Reshaping a nanobody against a bacterial nucleotidyltransferase

One helical phenylalanine on our target, a bacterial nucleotidyltransferase family protein, met all three CDR loops of the starting nanobody. The complexes you will hear about were modeled, and every binding outcome was a prediction, not a measurement.

Target: MKTNHIKVKLPKQKIADFCRRHHIRKLAVFGSALREDFRPDSDLDVLVEFEPGRTPGLAFFGMEQELSELLGRKVDLNTPQFLSSYFRDQVLAEAEVQYAEP

Starting nanobody: QVQLVESGGGLVQAGGSLRLSCAASGNVRIIRAAGWYRQTPGSQRELVATIIWDDDNDAGNTNYVDSVKGRFTISGDNAKNTVYLQMSSLKPEDTAVYYCNLKLAYDEDSERTRYWGQGTQVTVSS

Predicted complex (target, then binder):
Amino acid sequence: MKTNHIKVKLPKQKIADFCRRHHIRKLAVFGSALREDFRPDSDLDVLVEFEPGRTPGLAFFGMEQELSELLGRKVDLNTPQFLSSYFRDQVLAEAEVQYAEP
Amino acid sequence: QVQLVESGGGLVQAGGSLRLSCAASGNVRIIRAAGWYRQTPGSQRELVATIIWDDDNDAGNTNYVDSVKGRFTISGDNAKNTVYLQMSSLKPEDTAVYYCNLKLAYDEDSERTRYWGQGTQVTVSS
């Protein structure tokens, strides 16, 4: 029996293009999108890790809006540093990867 | 559950200075990132300054658009849940409504981590 962790379908090719343009080595989904209480109006919690030395400055603030438009849903964009340190390890362990560099 | 209030705007002559504040209240967690935007009527909001805190830099990493670099300084005080924009050498083209945007630390029970303020008017007369 298959376990379905993500409660929303995501456009994998568009996500990969976004990640390549923004030097993101890994993009994953976490939070309510992995649970049964995910709603049509829920924000999508997204975790990104940038390529070393490629952490954006001003561009970070535009990425959340860009990804929201691409996915047709409001995105809550995070990096590991934006996660509460108390929950960081748990989130990293349960997040479901949507894109990773080869 | 979190509200942001900008203050410090007003009318100032060219060459003058203003300090904008963005105070967060409610169930506020640690601020991880902040941005100041500005908007004139009929235009989209324009990002002008950002600050991002990481585990290694309590002072935060700041970035500015070219048009304000050297004139504007973004800073924050997490103990007060407040972010500031110090504006100096003001020009008439800086006239706009200024909005702050805060990105709070994600907790497991967070439903929302990004918040906007209501805006504060800055008017620079020639």

That phenylalanine was the target's F82, numbering each chain sequentially with no antibody scheme. Each variant was built on the best design so far, the parent, and compared with it. Mutations were always in the nanobody, and the residues they touched were the target's unless I say otherwise.

We begin with I51→W + K103→Q. In CDR2, I51 only grazed F61, while K103 in CDR3 formed salt bridges with E64 and D76. The variant was predicted to bind more weakly. W51 found no steady contact, and Q103 hydrogen-bonded to L77 and N78 but lacked both salt bridges. Losing the charge may have hurt, though the tryptophan could share the blame.

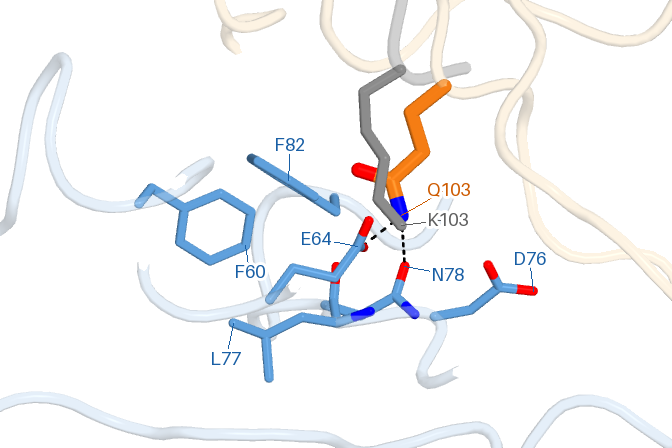
K103→Q near target E64, D76 and N78, with the old side chain gray, the new one orange and target residues blue. Only one of the repeated predictions is pictured each time, with dashes for its possible hydrogen bonds; some don't hold up in repeat predictions, and the text doesn't count them.

E108→Y replaced a CDR3 glutamate that rested against F87. Predicted affinity hardly moved. The tyrosine kept F87 and reached Q90, V91 and E94, so extra contacts here apparently counted for little.

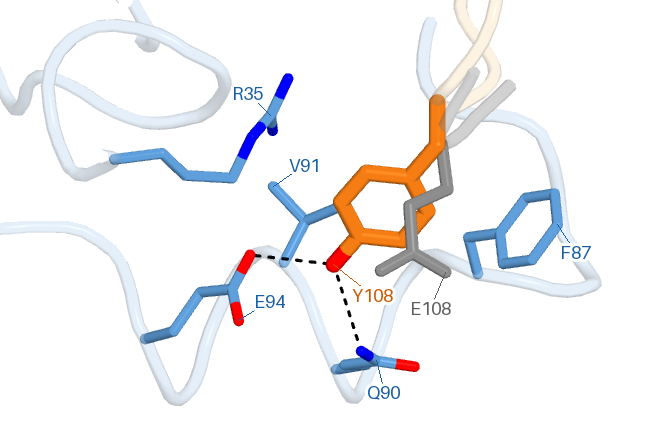
E108→Y with target F87, Q90, V91 and E94.

D54→Y changed a CDR2 aspartate that just brushed Q81. This mutation was expected to enhance affinity, and it entered the parent. The tyrosine lay against T55, P56 and T79 and hydrogen-bonded to the P56 backbone, probably anchoring the loop on a surface the short aspartate had left unused.

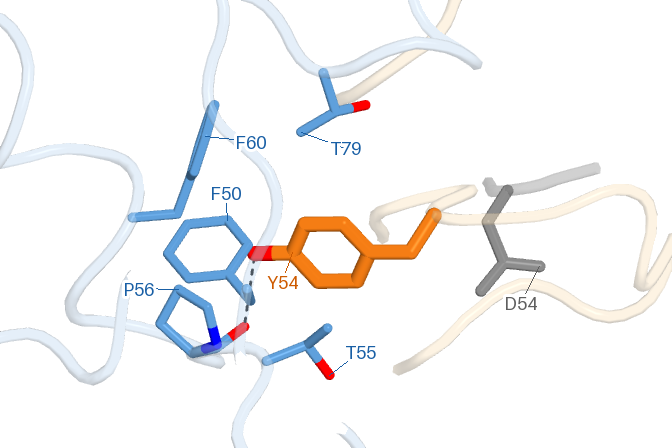
D54→Y near target T55, P56 and T79, with the old binder laid onto the new pose.

Next door, W53→I removed a tryptophan with only glancing contacts to Q81 and F82. The result was a predicted loss. The isoleucine made no lasting contact, and the nanobody's I52 came away from F60 and F61, suggesting that the tryptophan had helped position its neighbors.

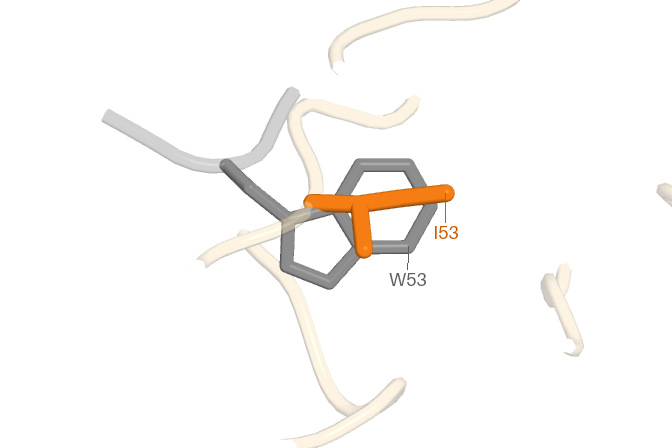
W53→I with the old binder laid onto the new pose and no target residue near enough to draw.

T50→I altered a CDR2 threonine nestled against L58 and F61. Binding was predicted to stay about the same. Isoleucine kept both and added G57, but F61 traded the nanobody's L47 and I52 for other partners, so the changes may have canceled.

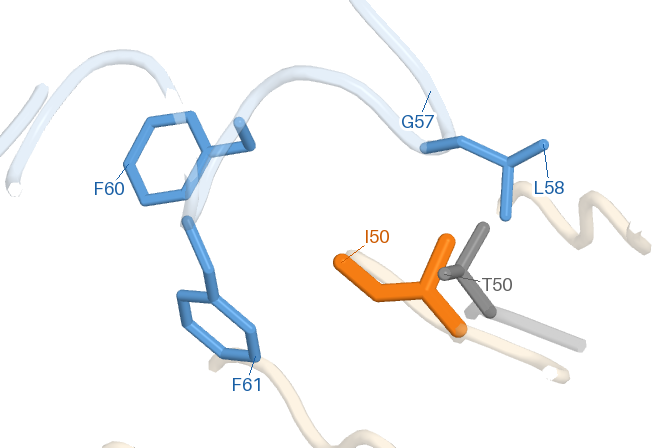
T50→I with target G57, L58, F60 and F61.

D55→N neutralized a CDR2 aspartate that scarcely reached Q81. No real change in affinity was predicted. The asparagine stayed just as peripheral, which suggested that this charge mattered little.

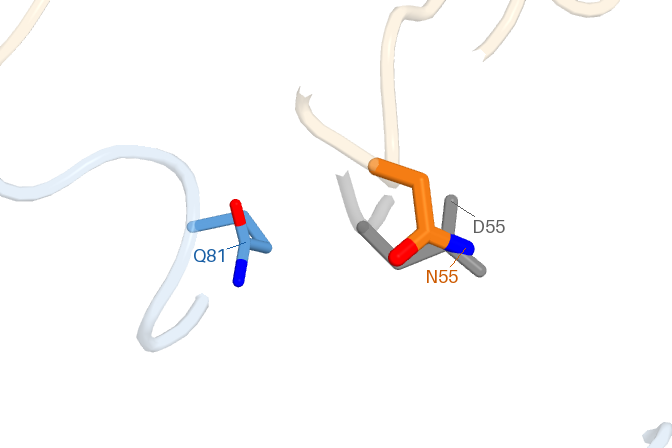
D55→N beside target Q81.

T50→D returned to the threonine on L58 and F61. It was predicted to weaken binding sharply. The aspartate touched only F61, and the nanobody's I52 lost that ring. A carboxylate likely paid heavily for shedding water beside such a greasy patch.

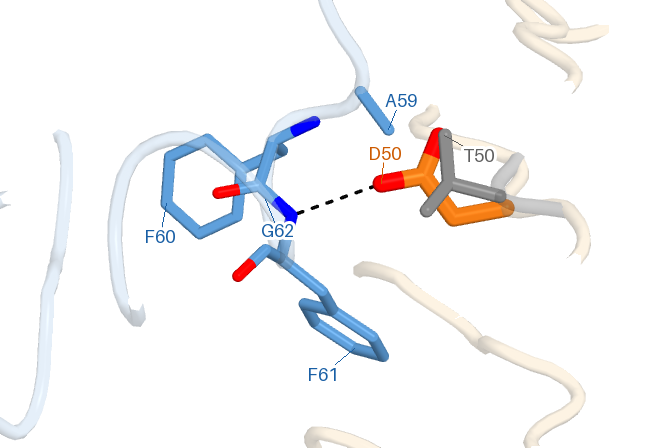
T50→D near target F60 and F61, with the old binder laid onto the new pose.

R32→L + T50→V paired another change to that threonine with one in CDR1, where R32 leaned on F82 and hydrogen-bonded to the Q81 backbone. A large predicted loss followed. V50 preserved the threonine's contacts, whereas L32 kept only F82, and the nanobody's K103 lost its bridge to E64. Since isoleucine had been tolerated at 50, the missing arginine was the likelier cause, though it was never tested alone.

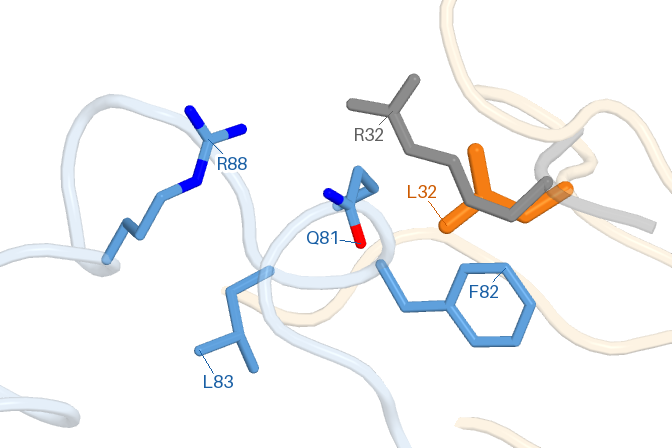
R32→L with target Q81, F82, L83 and R88.

Y106→K exchanged a CDR3 tyrosine that sat against F30 and L83, hydrogen-bonded to D45 and paired its backbone with F82 and S84. This variant was predicted to bind more tightly and became the parent. Lysine preserved the packing and backbone bonds while forming salt bridges with D45 and D76. Its hydrocarbon stem and charged tip seemed well matched to a site both greasy and acidic.

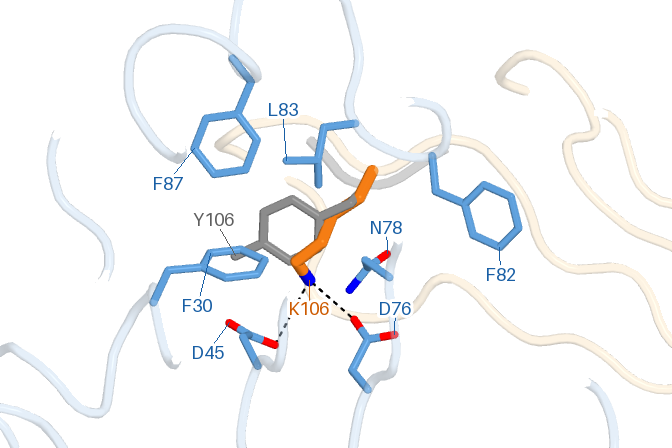
Y106→K among target F30, D45, D76 and L83.

E108→G + R114→W changed two CDR3 residues, the glutamate on F87 and an arginine salt-bridged to E64. Together they gave a predicted gain, and both were carried forward. W114 settled against F60 and F61 while hydrogen-bonding to E64. G108 nearly let go of F87, and the nanobody's D107 and D109 picked up S84 and G31. Aromatic packing or a freer loop could explain the gain, but the two were not separated.

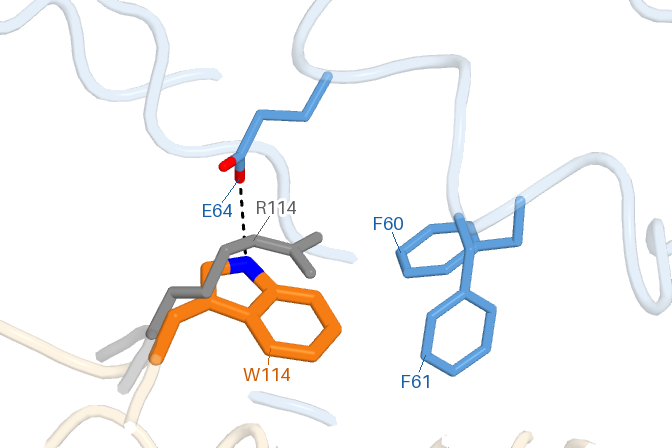
R114→W with target F60, F61 and E64.

K106→L + S110→P replaced the lysine bridging D45 and D76, along with a CDR3 serine that skimmed S32 and D45. The pair was expected to reduce affinity. Leucine retained the hydrophobic contacts and backbone pairing without the salt bridges, and proline had no stable partner. This fitted a preference for positive charge at 106, although proline may also have strained the loop.

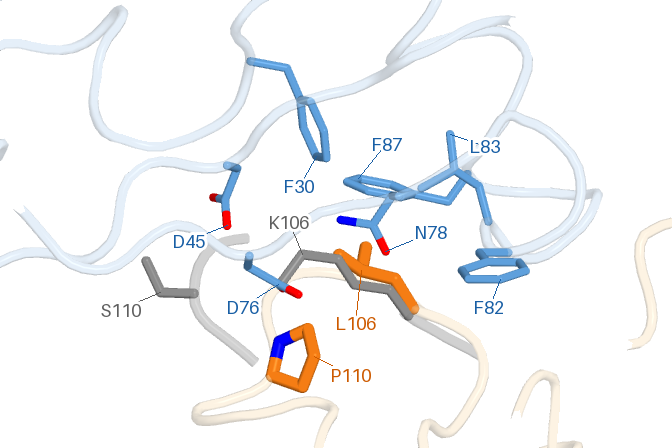
K106→L + S110→P, with target F30, D45, D76 and L83.

A105→N enlarged a CDR3 alanine in faint contact with F82 and S84. Predicted binding was essentially unchanged. The asparagine engaged them no more closely, apparently having little to grip.

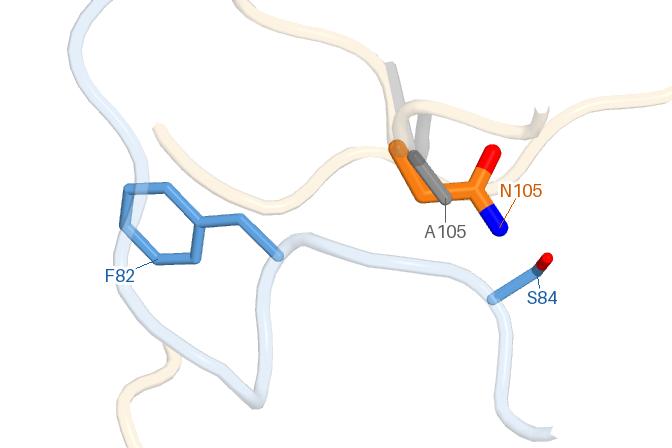
A105→N beside target F82 and S84.

A33→Y changed a CDR1 alanine that by now only grazed F61 and F82. The variant was predicted to bind far more weakly. Tyrosine gained no firm contact, while the nanobody's L47 and T50 lost F61 and its I52 lost F60. The ring probably crowded the surrounding packing.

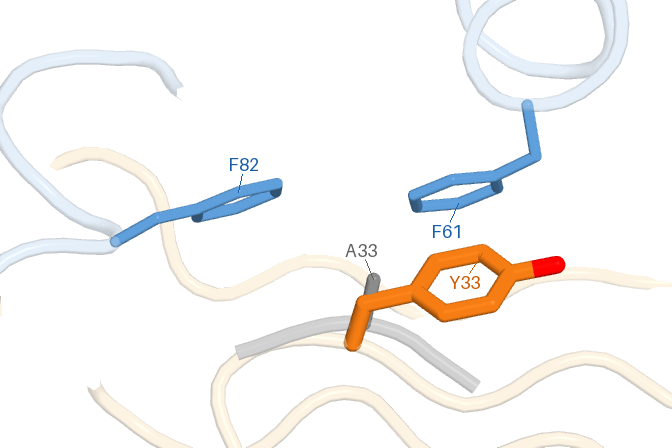
A33→Y with target F61 and F82.

K103→R + G108→M replaced the lysine, now held by D76, N78 and F82, and the glycine near F87. The prediction was about level with the parent. Arginine kept all three partners, including the D76 salt bridge, and methionine restored packing on F87. Either basic residue seemed acceptable at 103, unless opposing effects canceled.

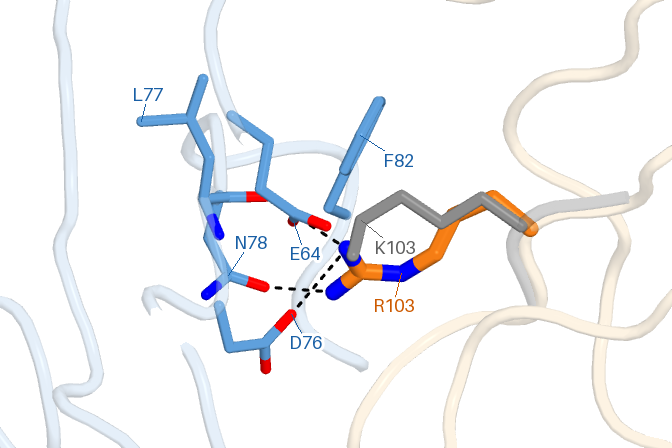
K103→R near target D76, L77, N78 and F82.

I52→F altered the CDR2 isoleucine tucked among G57, F60, F61 and F82. It was expected to reduce affinity greatly. The new ring still touched all three phenylalanines, but the nanobody's Y54 lost its hydrogen bond to P56. The spot may have been too tight for a rigid ring.

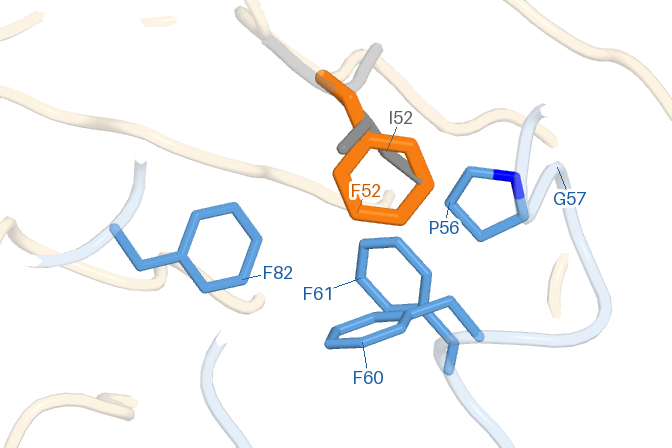
I52→F among target P56, F60, F61 and F82.

T50→Y revisited the threonine against L58 and F61. Binding was predicted to weaken severely. Although tyrosine hydrogen-bonded to the backbone of G57 and L58, the nanobody's L47, I52 and Y54 each lost a contact. Its bulk likely displaced neighbors more valuable than the new bonds.

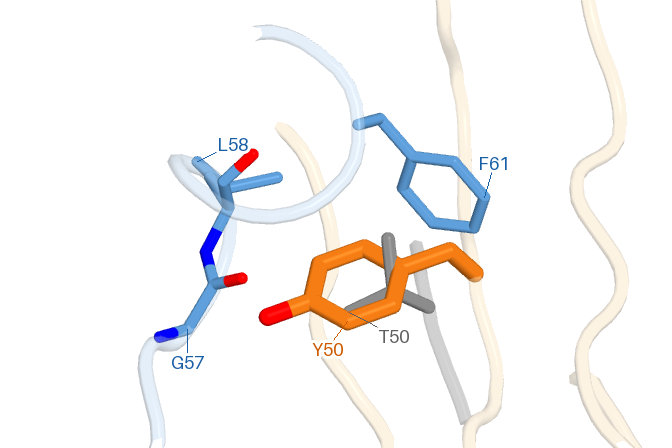
T50→Y with target G57, L58 and F61.

Y54→K replaced the tyrosine spread across the target's F50, T55, P56 and T79. The outcome was a predicted loss. Lysine held only T55 and gave up the backbone hydrogen bond, supporting the idea that this surface suited a broad ring with a polar tip.

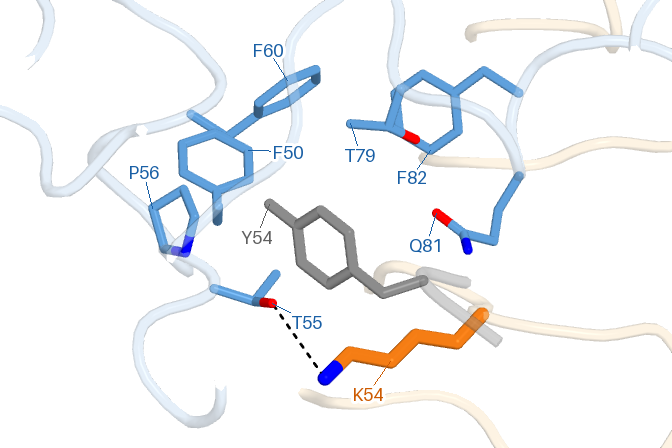
Y54→K near target F50, T55, P56 and T79.

The best design overall therefore carried D54→Y + Y106→K + E108→G + R114→W. It was predicted to bind far more tightly than the starting nanobody, with a confidently modeled interface.

Final nanobody: QVQLVESGGGLVQAGGSLRLSCAASGNVRIIRAAGWYRQTPGSQRELVATIIWYDDNDAGNTNYVDSVKGRFTISGDNAKNTVYLQMSSLKPEDTAVYYCNLKLAKDGDSERTWYWGQGTQVTVSS

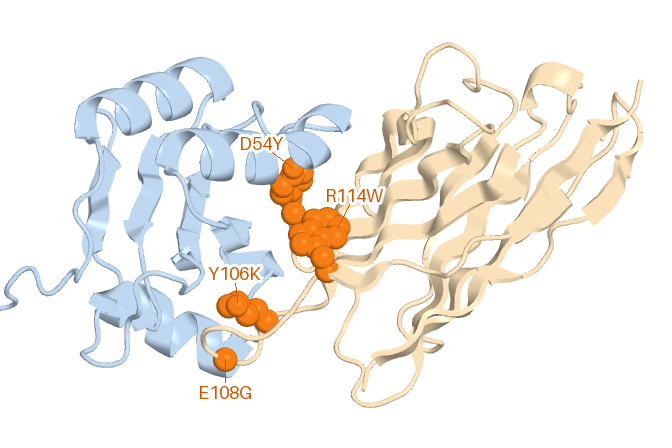
The final complex, with the target pale blue, the nanobody pale orange and side chains that differ from the start as orange spheres.

So what did this target want? On its hydrophobic patch of L58, F60, F61 and F82, the predictions favored a close fit from the nanobody: alanine at 33, threonine or isoleucine at 50 and isoleucine at 52, alongside framework L47 and N63. They favored tyrosine at 54 against the target's P56 loop and, in combination with glycine at 108, tryptophan at 114 against its F60 and F61. The target's acidic D45 and D76 were best served by lysine at nanobody position 106, with its backbone pairing intact, and by lysine or arginine at 103.

The predictions also favored keeping the nanobody's W53 and probably R32, while positions 55, 105 and 108 tolerated the changes tried. They argued against a negative charge at 50, lysine at 54, and aromatic bulk at 33, 50 or 52.